# A minibinder against an EssD-like domain protein

The target is a type VII secretion system EssD-like domain-containing protein from Lactobacillales.

Target sequence: MIIIKGELKMFDFKQEITRSIGNANLNYQIDNVKLTDYQKYINVIQTGNIGNLKVKNQESSKIIKLQDISIGGTKSNVKKKIRNEIICIKETDDSCHLIARCLGGTNQQVNLFAGTRTLNRAIMNHVEKVVKNFIKASSTSVFYRVELVHEVQSQRVKKIEIIIVPLNSNVIPVKVEIFNV

Starting binder: DPLERLLKKMNPEQRESFKFQADQYKNFVKMQLKKGVKITKEQIKENFDEMAEQNEEIVDKENQ

Predicted structure:
Amino acid sequence: MIIIKGELKMFDFKQEITRSIGNANLNYQIDNVKLTDYQKYINVIQTGNIGNLKVKNQESSKIIKLQDISIGGTKSNVKKKIRNEIICIKETDDSCHLIARCLGGTNQQVNLFAGTRTLNRAIMNHVEKVVKNFIKASSTSVFYRVELVHEVQSQRVKKIEIIIVPLNSNVIPVKVEIFNV
Amino acid sequence: DPLERLLKKMNPEQRESFKFQADQYKNFVKMQLKKGVKITKEQIKENFDEMAEQNEEIVDKENQ
Repeated sequence: MIIIKGELKMFDFKQEITRSIGNANLNYQIDNVKLTDYQKYINVIQTGNIGNLKVKNQESSKIIKLQDISIGGTKSNVKKKIRNEIICIKETDDSCHLIARCLGGTNQQVNLFAGTRTLNRAIMNHVEKVVKNFIKASSTSVFYRVELVHEVQSQRVKKIEIIIVPLNSNVIPVKVEIFNV
Repeated sequence: DPLERLLKKMNPEQRESFKFQADQYKNFVKMQLKKGVKITKEQIKENFDEMAEQNEEIVDKENQ
């Protein structure tokens, strides 16, 4: 439930993301997840206590607030300057952000990966838009975590896992899995 | 009744997780009432029913 214009509204990320993508035949999956599975990681970020990350599994986590939305949304093409430095990038790939600029993400190489146009434009951009619109409509902060899963013997990203946890809210958290195909 | 159906399926760990989520909702409602937002008993019931249905999805997968 969120408050929009002083009224209590039902909100479901699985339903809203599925509706926004529109194409059920794309290679993604959305599952409701338990809030308690992620509370420990949220508490660490909220206190500024961030532990070391494992090198093989690149990830990025952020508590995205309404103020981050107004800062993000740049149209800069800085990622074109580092495209050739992105691991296993193909000519037809996009330079994808782990955390989008419109959600307060950076243009640094650590926040970029090689993704197919389908992954980026048909799936991931819709997830990012739904999260952005939720934050703008509700003023609710969101714990947002992206994890890259690599192929066993390649540095190419096999899939991404996106965790979306609204804070101080009863909206059920979701995991979005997107295959890099 | 979605809540009764869910309660019959859950193990103790699952019940604790659902209780944590339900307590977050109760706190959310309390804060909105303090701000003067009107929330009816029907809206509260509808939300708990929706939470139960969403959690039943999770519980069904875990109990596979």

All structures and binding effects here are computed rather than measured.

## Helices 2 and 3 against the target

The first candidate changes the binder's Ser17 to Gly and Gln54 to Ser. Ser17 hydrogen-bonds to target Thr36, while Gln54 bonds to target Asp12 and rests on Ile172. Judged against the template, the best design so far, the predicted effect is a large reduction in binding. No reliable pose emerges, perhaps because glycine has no hydroxyl and serine lacks glutamine's reach.

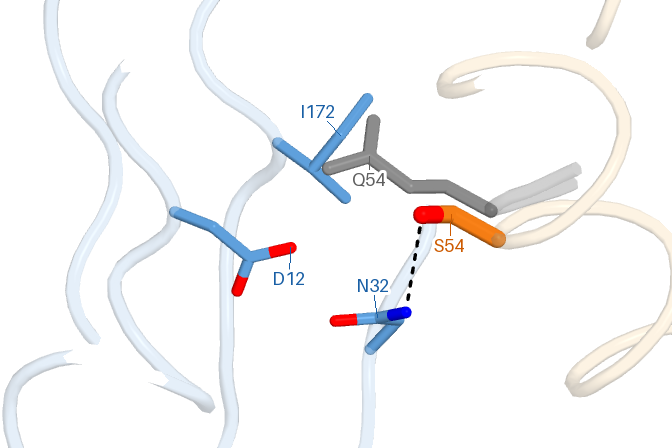
Gln54 to Ser near target Asp12, Asn32 and Ile172, with the old side chain gray, the new one orange and target residues blue. Throughout, dashed lines are the polar contacts of just the one model drawn; the description keeps to bonds found in a majority of the models.

Next come Gln43 to Phe and Ile58 to Met, at positions lying against target Leu8 and Asn32 through Lys34, respectively. With these changes, predicted affinity falls steeply. The binder has no dependable placement, leaving the cause open.

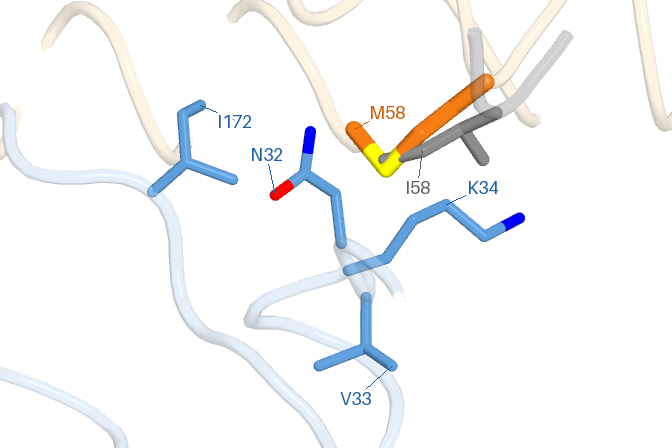
Ile58 to Met beside target Asn32, Val33, Lys34 and Ile172.

Gln21 to Met, at a position grazing target Asn170 and Ile172, is paired with Gln54 to Ser, at the bond to target Asp12. The calculations indicate that the pair strongly disfavors complex formation. The pose is again uncertain, and suspicion falls on the recurring Ser54.

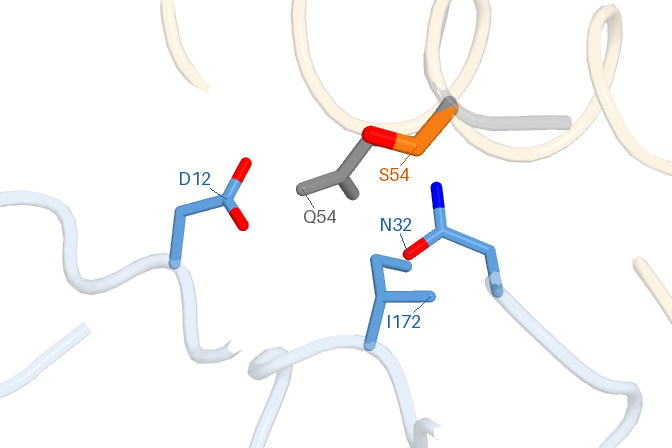
Gln54 to Ser among target Asp12, Asn32 and Ile172.

Another candidate changes Phe20 to Leu and Met31 to Lys. Phe20 covers target Leu35, Thr36 and Gln39; Met31 has no lasting partner. Predicted affinity is much higher, and this becomes the template. Leu20 touches only Leu35, and Lys31 stays free. Ser17 gains bonds to the backbone of target Leu35 and Thr36, although Gln43 leaves target Leu8 and Asn47 loses its bond to target Asn170. The smaller leucine may let helix 2 settle better, but neither change is tested alone.

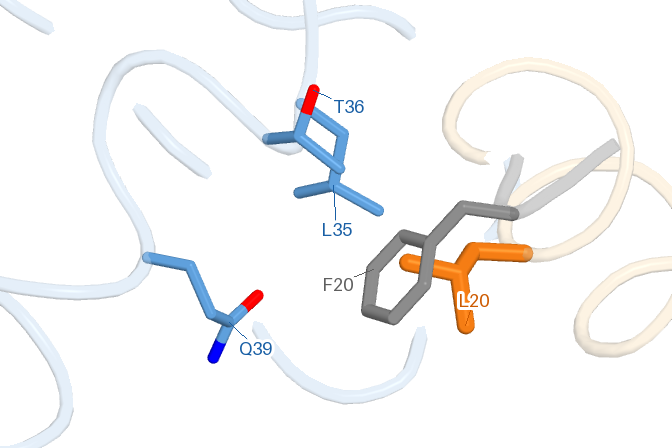
Phe20 to Leu near target Leu35, Thr36 and Gln39.

## Around the target's Asn170 loop

Asn11 to Asp alters a loop residue without steady target contacts, and Gln21 to Ala removes a side chain now bonded to the backbone of target Asn170. The predicted effect is a large loss of binding. With no trustworthy pose, the lost bond and the added charge cannot be told apart as causes.

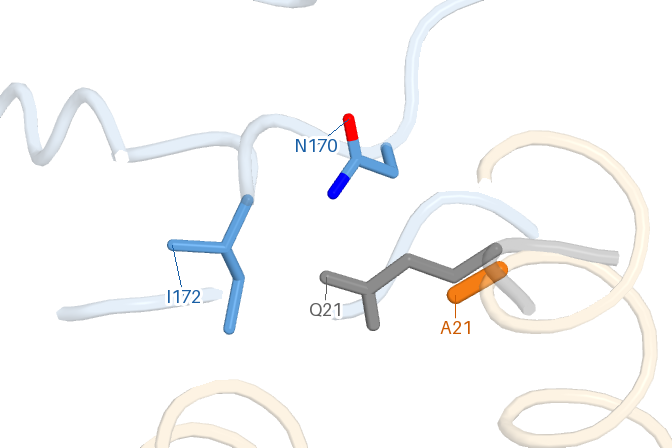
Gln21 to Ala beside target Asn170 and Ile172.

Ser17 to Leu replaces the residue bonded to target Leu35 and Thr36, and Phe28 to Ile replaces a ring against target Met1 and Leu8. Modelled affinity drops sharply. The binder shifts: Leu17 touches Leu35 without hydrogen bonding, Ile28 meets target Ser169 instead, and Glu57 loses its salt bridge to target Lys14. Both the hydroxyl and the ring may help hold the pose.

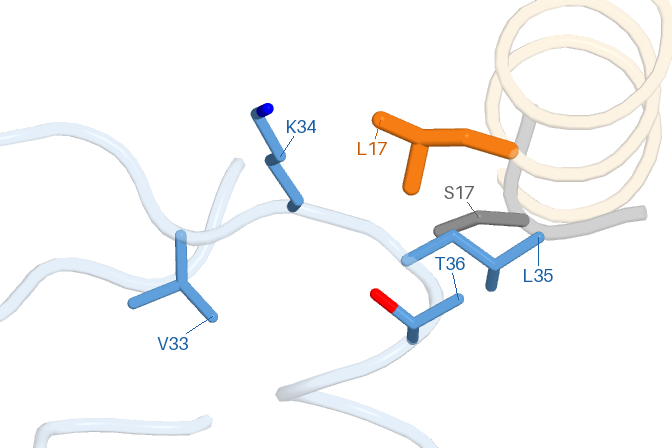
Ser17 to Leu along target Val33, Lys34, Leu35 and Thr36.

Gln21 to Ala returns with Gln24 to Phe. Both glutamines contact target Asn170, and Gln24 also lies along Asn168 and Ser169. The calculations indicate that this pair favors complex formation, making it the template. In a shifted pose, Ala21 still touches Asn170, while Phe24 keeps the loop contacts and reaches target Ile45. The broad ring probably adds nonpolar packing, and Gln21's bond is evidently dispensable in this setting.

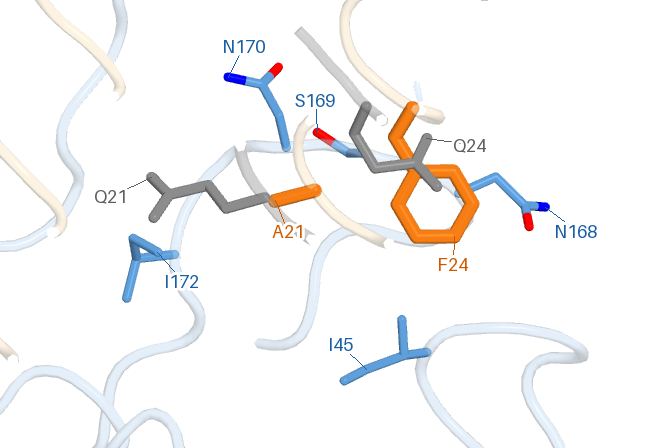
Gln24 to Phe and Gln21 to Ala near target Ile45, Asn168, Ser169, Asn170 and Ile172.

## The target's Leu8 patch and Leu35 edge

Phe28 to Ile is now combined with Glu62 to Trp. Phe28 spans target Met1, Ile2, Ile3 and Leu8; Glu62 touches target Lys34 and bonds to the backbone of Leu35 and Thr36. Predicted affinity is far lower. No pose is convincing, but isoleucine likely covers less of the hydrophobic patch, and tryptophan cannot accept hydrogen bonds as a carboxylate does.

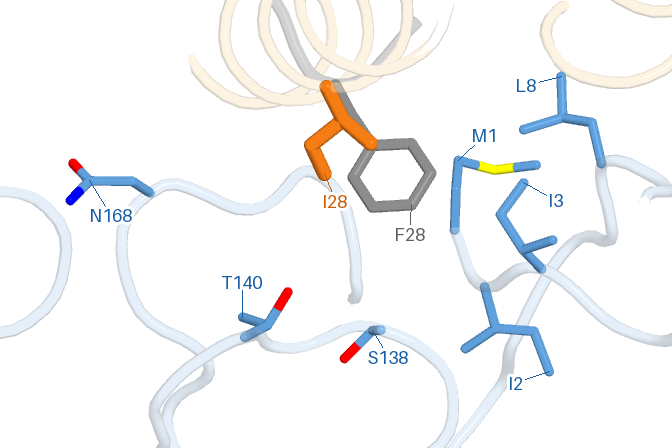
Phe28 to Ile, overlaid on the template's pose, near target Met1, Ile2, Ile3 and Leu8.

Phe24 to Leu trims the ring against target Ile45 and the Asn170 loop, while Gln54 to Asn shortens the link to target Asp12. The computed effect is a large reduction in binding. The placement is unresolved; both chemically conservative replacements may simply be too small.

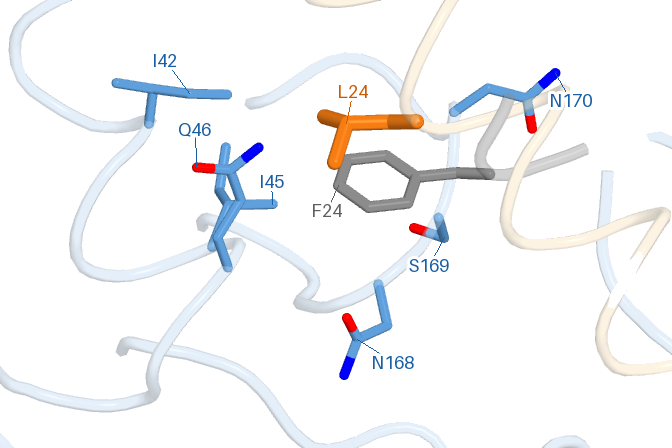
Phe24 to Leu near target Ile45, Asn168, Ser169 and Asn170.

Val29, which only brushes target Leu8, becomes Met, and Glu62, bonded to target Leu35 and Thr36, becomes Leu. Predicted affinity falls a long way. There is no reliable pose, though leucine cannot supply those backbone bonds.

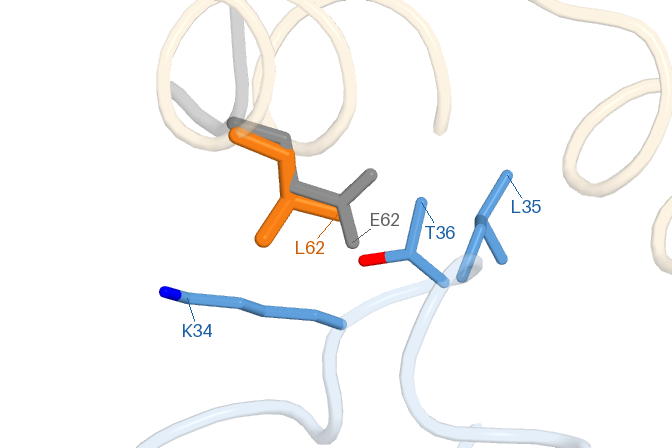
Glu62 to Leu, overlaid on the template's pose, beside target Lys34, Leu35 and Thr36.

The next changes are Glu13 to Gln, against target Thr36, and Tyr25 to Trp, against target Met1, Leu8 and Asn170. The calculations indicate that they strongly disfavor the complex. Gln13 scarcely reaches Thr36, and Trp25 loses Leu8. Phe24 also leaves Asn170 and Asn47 loses its bond to the Leu8 backbone, suggesting that the bulky indole displaces its neighbours.

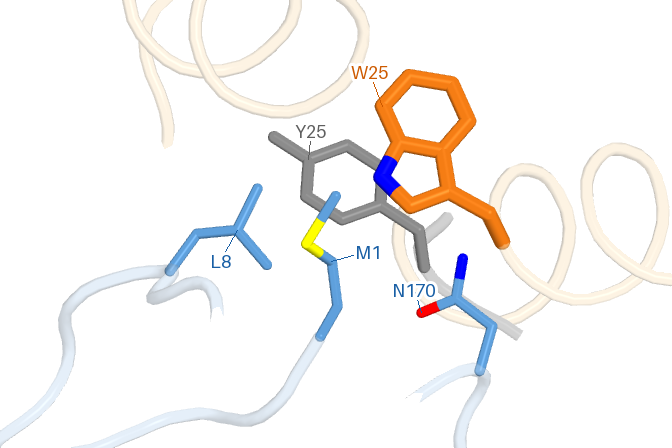
Tyr25 to Trp among target Met1, Leu8 and Asn170.

Ser17 to Val comes with Val59 to Met. Both original residues touch target Leu35, with Ser17 also bonding to its backbone and meeting Tyr38. Expected affinity is much lower. The pose is uncertain, but the result fits a need for the serine's small, polar side chain.

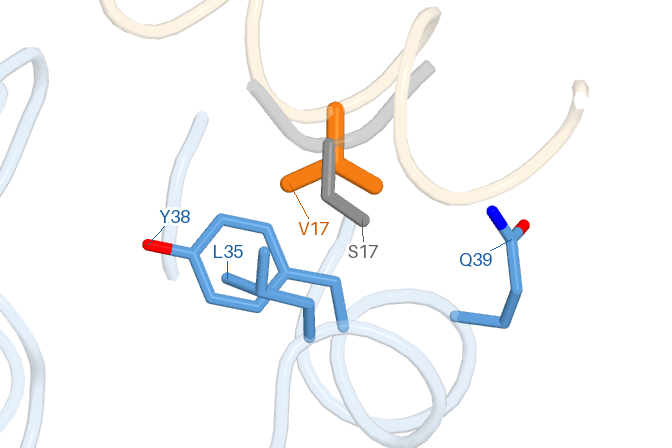
Ser17 to Val, overlaid on the template's pose, near target Leu35, Tyr38 and Gln39.

Asn47 to Phe and Glu62 to Tyr put rings in place of residues bonded to the target backbone, at Leu8 and at Leu35 and Thr36, respectively. The predicted effect is a large loss of binding. No dependable pose results; aromatic bulk is probably a poor substitute for these directional bonds.

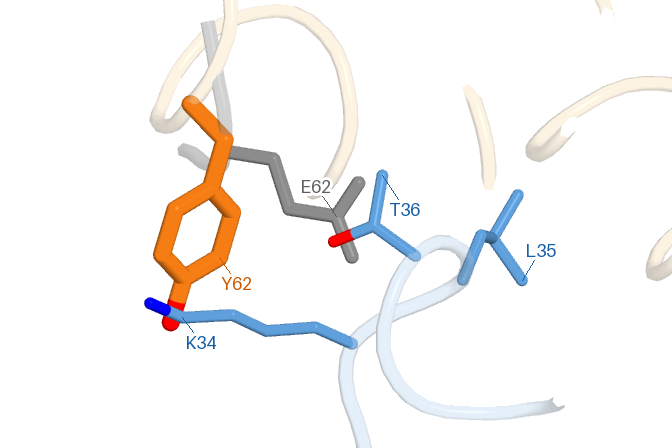
Glu62 to Tyr, overlaid on the template's pose, beside target Lys34, Leu35 and Thr36.

Val29 to Phe enlarges a residue skimming target Leu8, and Ile58 to Phe enlarges one against target Asn32 and Ile172. Modelled affinity falls sharply, with no settled placement. Methionine also fared poorly at both positions, so room may be limited.

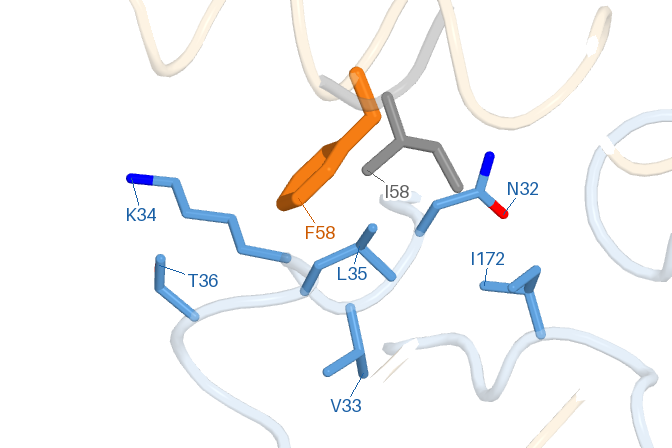
Ile58 to Phe, overlaid on the template's pose, near target Asn32, Val33, Lys34 and Ile172.

## Around the target's Met1, Met10 and Tyr38

Tyr25 to Phe removes a hydroxyl from the ring touching target Met1, Leu8 and Asn170; Glu50 to Ala removes a charge beside target Met10. The calculations indicate that the pair favors the complex, and it becomes the template. Phe25 keeps Met1 and Asn170, Ala50 keeps Met10, Val29 now rests on Leu8, and Phe28 reaches target Ser138. Shedding polar groups beside methionines may make burial cheaper, though the credit cannot be divided.

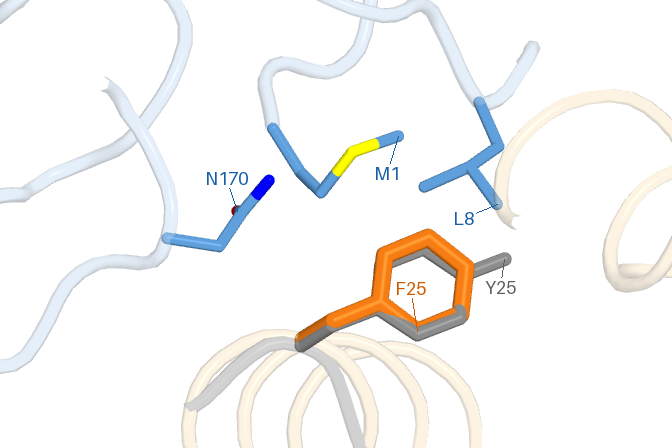
Tyr25 to Phe among target Met1, Leu8 and Asn170.

Leu20 to Glu alters a contact with target Tyr38, and Met51 to Gln alters contacts with target Met10 and Asn170. Predicted affinity is far lower. No pose is reliable, plausibly because polar groups now occupy sites of hydrophobic packing.

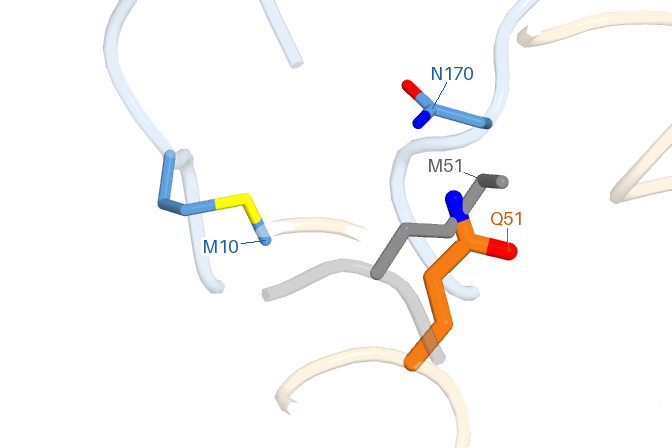
Met51 to Gln near target Met10 and Asn170.

Ser17 to Pro replaces the residue bonded to target Leu35, while Phe24 to Gln removes the ring against target Tyr38 and the Asn170 loop. The computed effect is a large reduction in binding. Pro17 touches Leu35 without the bond, Gln24 only grazes Asn168 and Ser169, and Leu20 leaves Tyr38. Proline may distort helix 2 while glutamine leaves the ring's space underfilled.

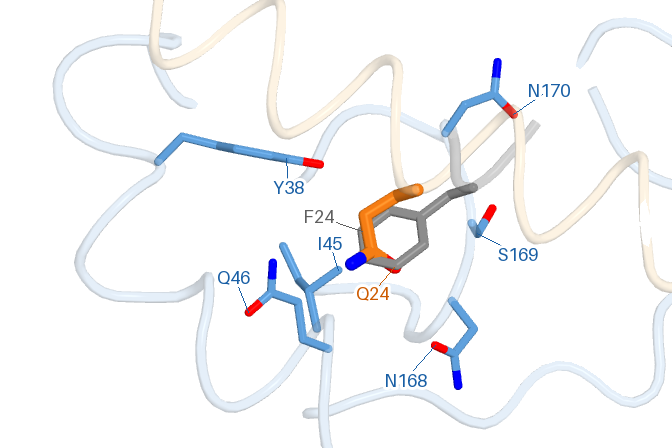
Phe24 to Gln near target Tyr38, Ile45, Asn168, Ser169 and Asn170.

Ser17 to Gln and Gln54 to His change the residues bonded to target Leu35 and Asp12. Predicted affinity drops steeply. Gln17 keeps the backbone bond but loses target Tyr38, and Glu13 and Gln14 come away from target Thr36, suggesting that small size matters here too. His54 lies against target Met10 and Ile172 without bonding to Asp12.

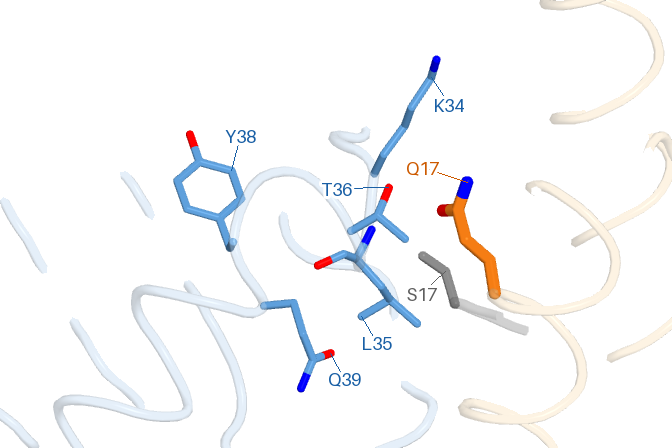
Ser17 to Gln beside target Lys34, Leu35, Thr36 and Tyr38.

## What the target wants

The best design carries Phe20 to Leu, Gln21 to Ala, Gln24 to Phe, Tyr25 to Phe, Met31 to Lys and Glu50 to Ala. It is predicted to bind far better than the starting binder, with a confidently modelled interface.

Final binder: DPLERLLKKMNPEQRESFKLAADFFKNFVKKQLKKGVKITKEQIKENFDAMAEQNEEIVDKENQ

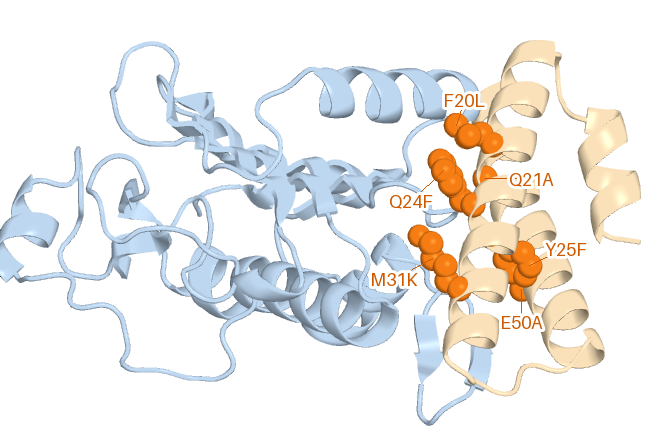
The whole final complex, with the target pale blue, the binder pale orange and side chains that differ from the start as orange spheres.

The predictions favor a closely fitted, nonpolar face on helix 2: Leu20 and Ala21 against target Tyr38, Phe24 along the target's Asn170 loop, Phe25 on target Met1, and Phe28 across target Met1, Ile2, Ile3 and Leu8. On helix 3, Ala50 and Met51 offer nonpolar surface to target Met10.

Around this packing, they favor polar side chains of the right reach: Ser17 and Glu62 for the target backbone around Leu35, Asn47 for the backbone of target Leu8 and Met10, and Gln54 for target Asp12. Lys61 adds a salt bridge to target Asp31.

Because every change came in a pair, single-position lessons remain inferences. The predictions argue against replacing Ser17, Asn47, Gln54 or Glu62, giving up the rings at binder positions 24 and 28, putting tryptophan at 25, adding bulk at 29, 58 or 59, or making 20 and 51 polar.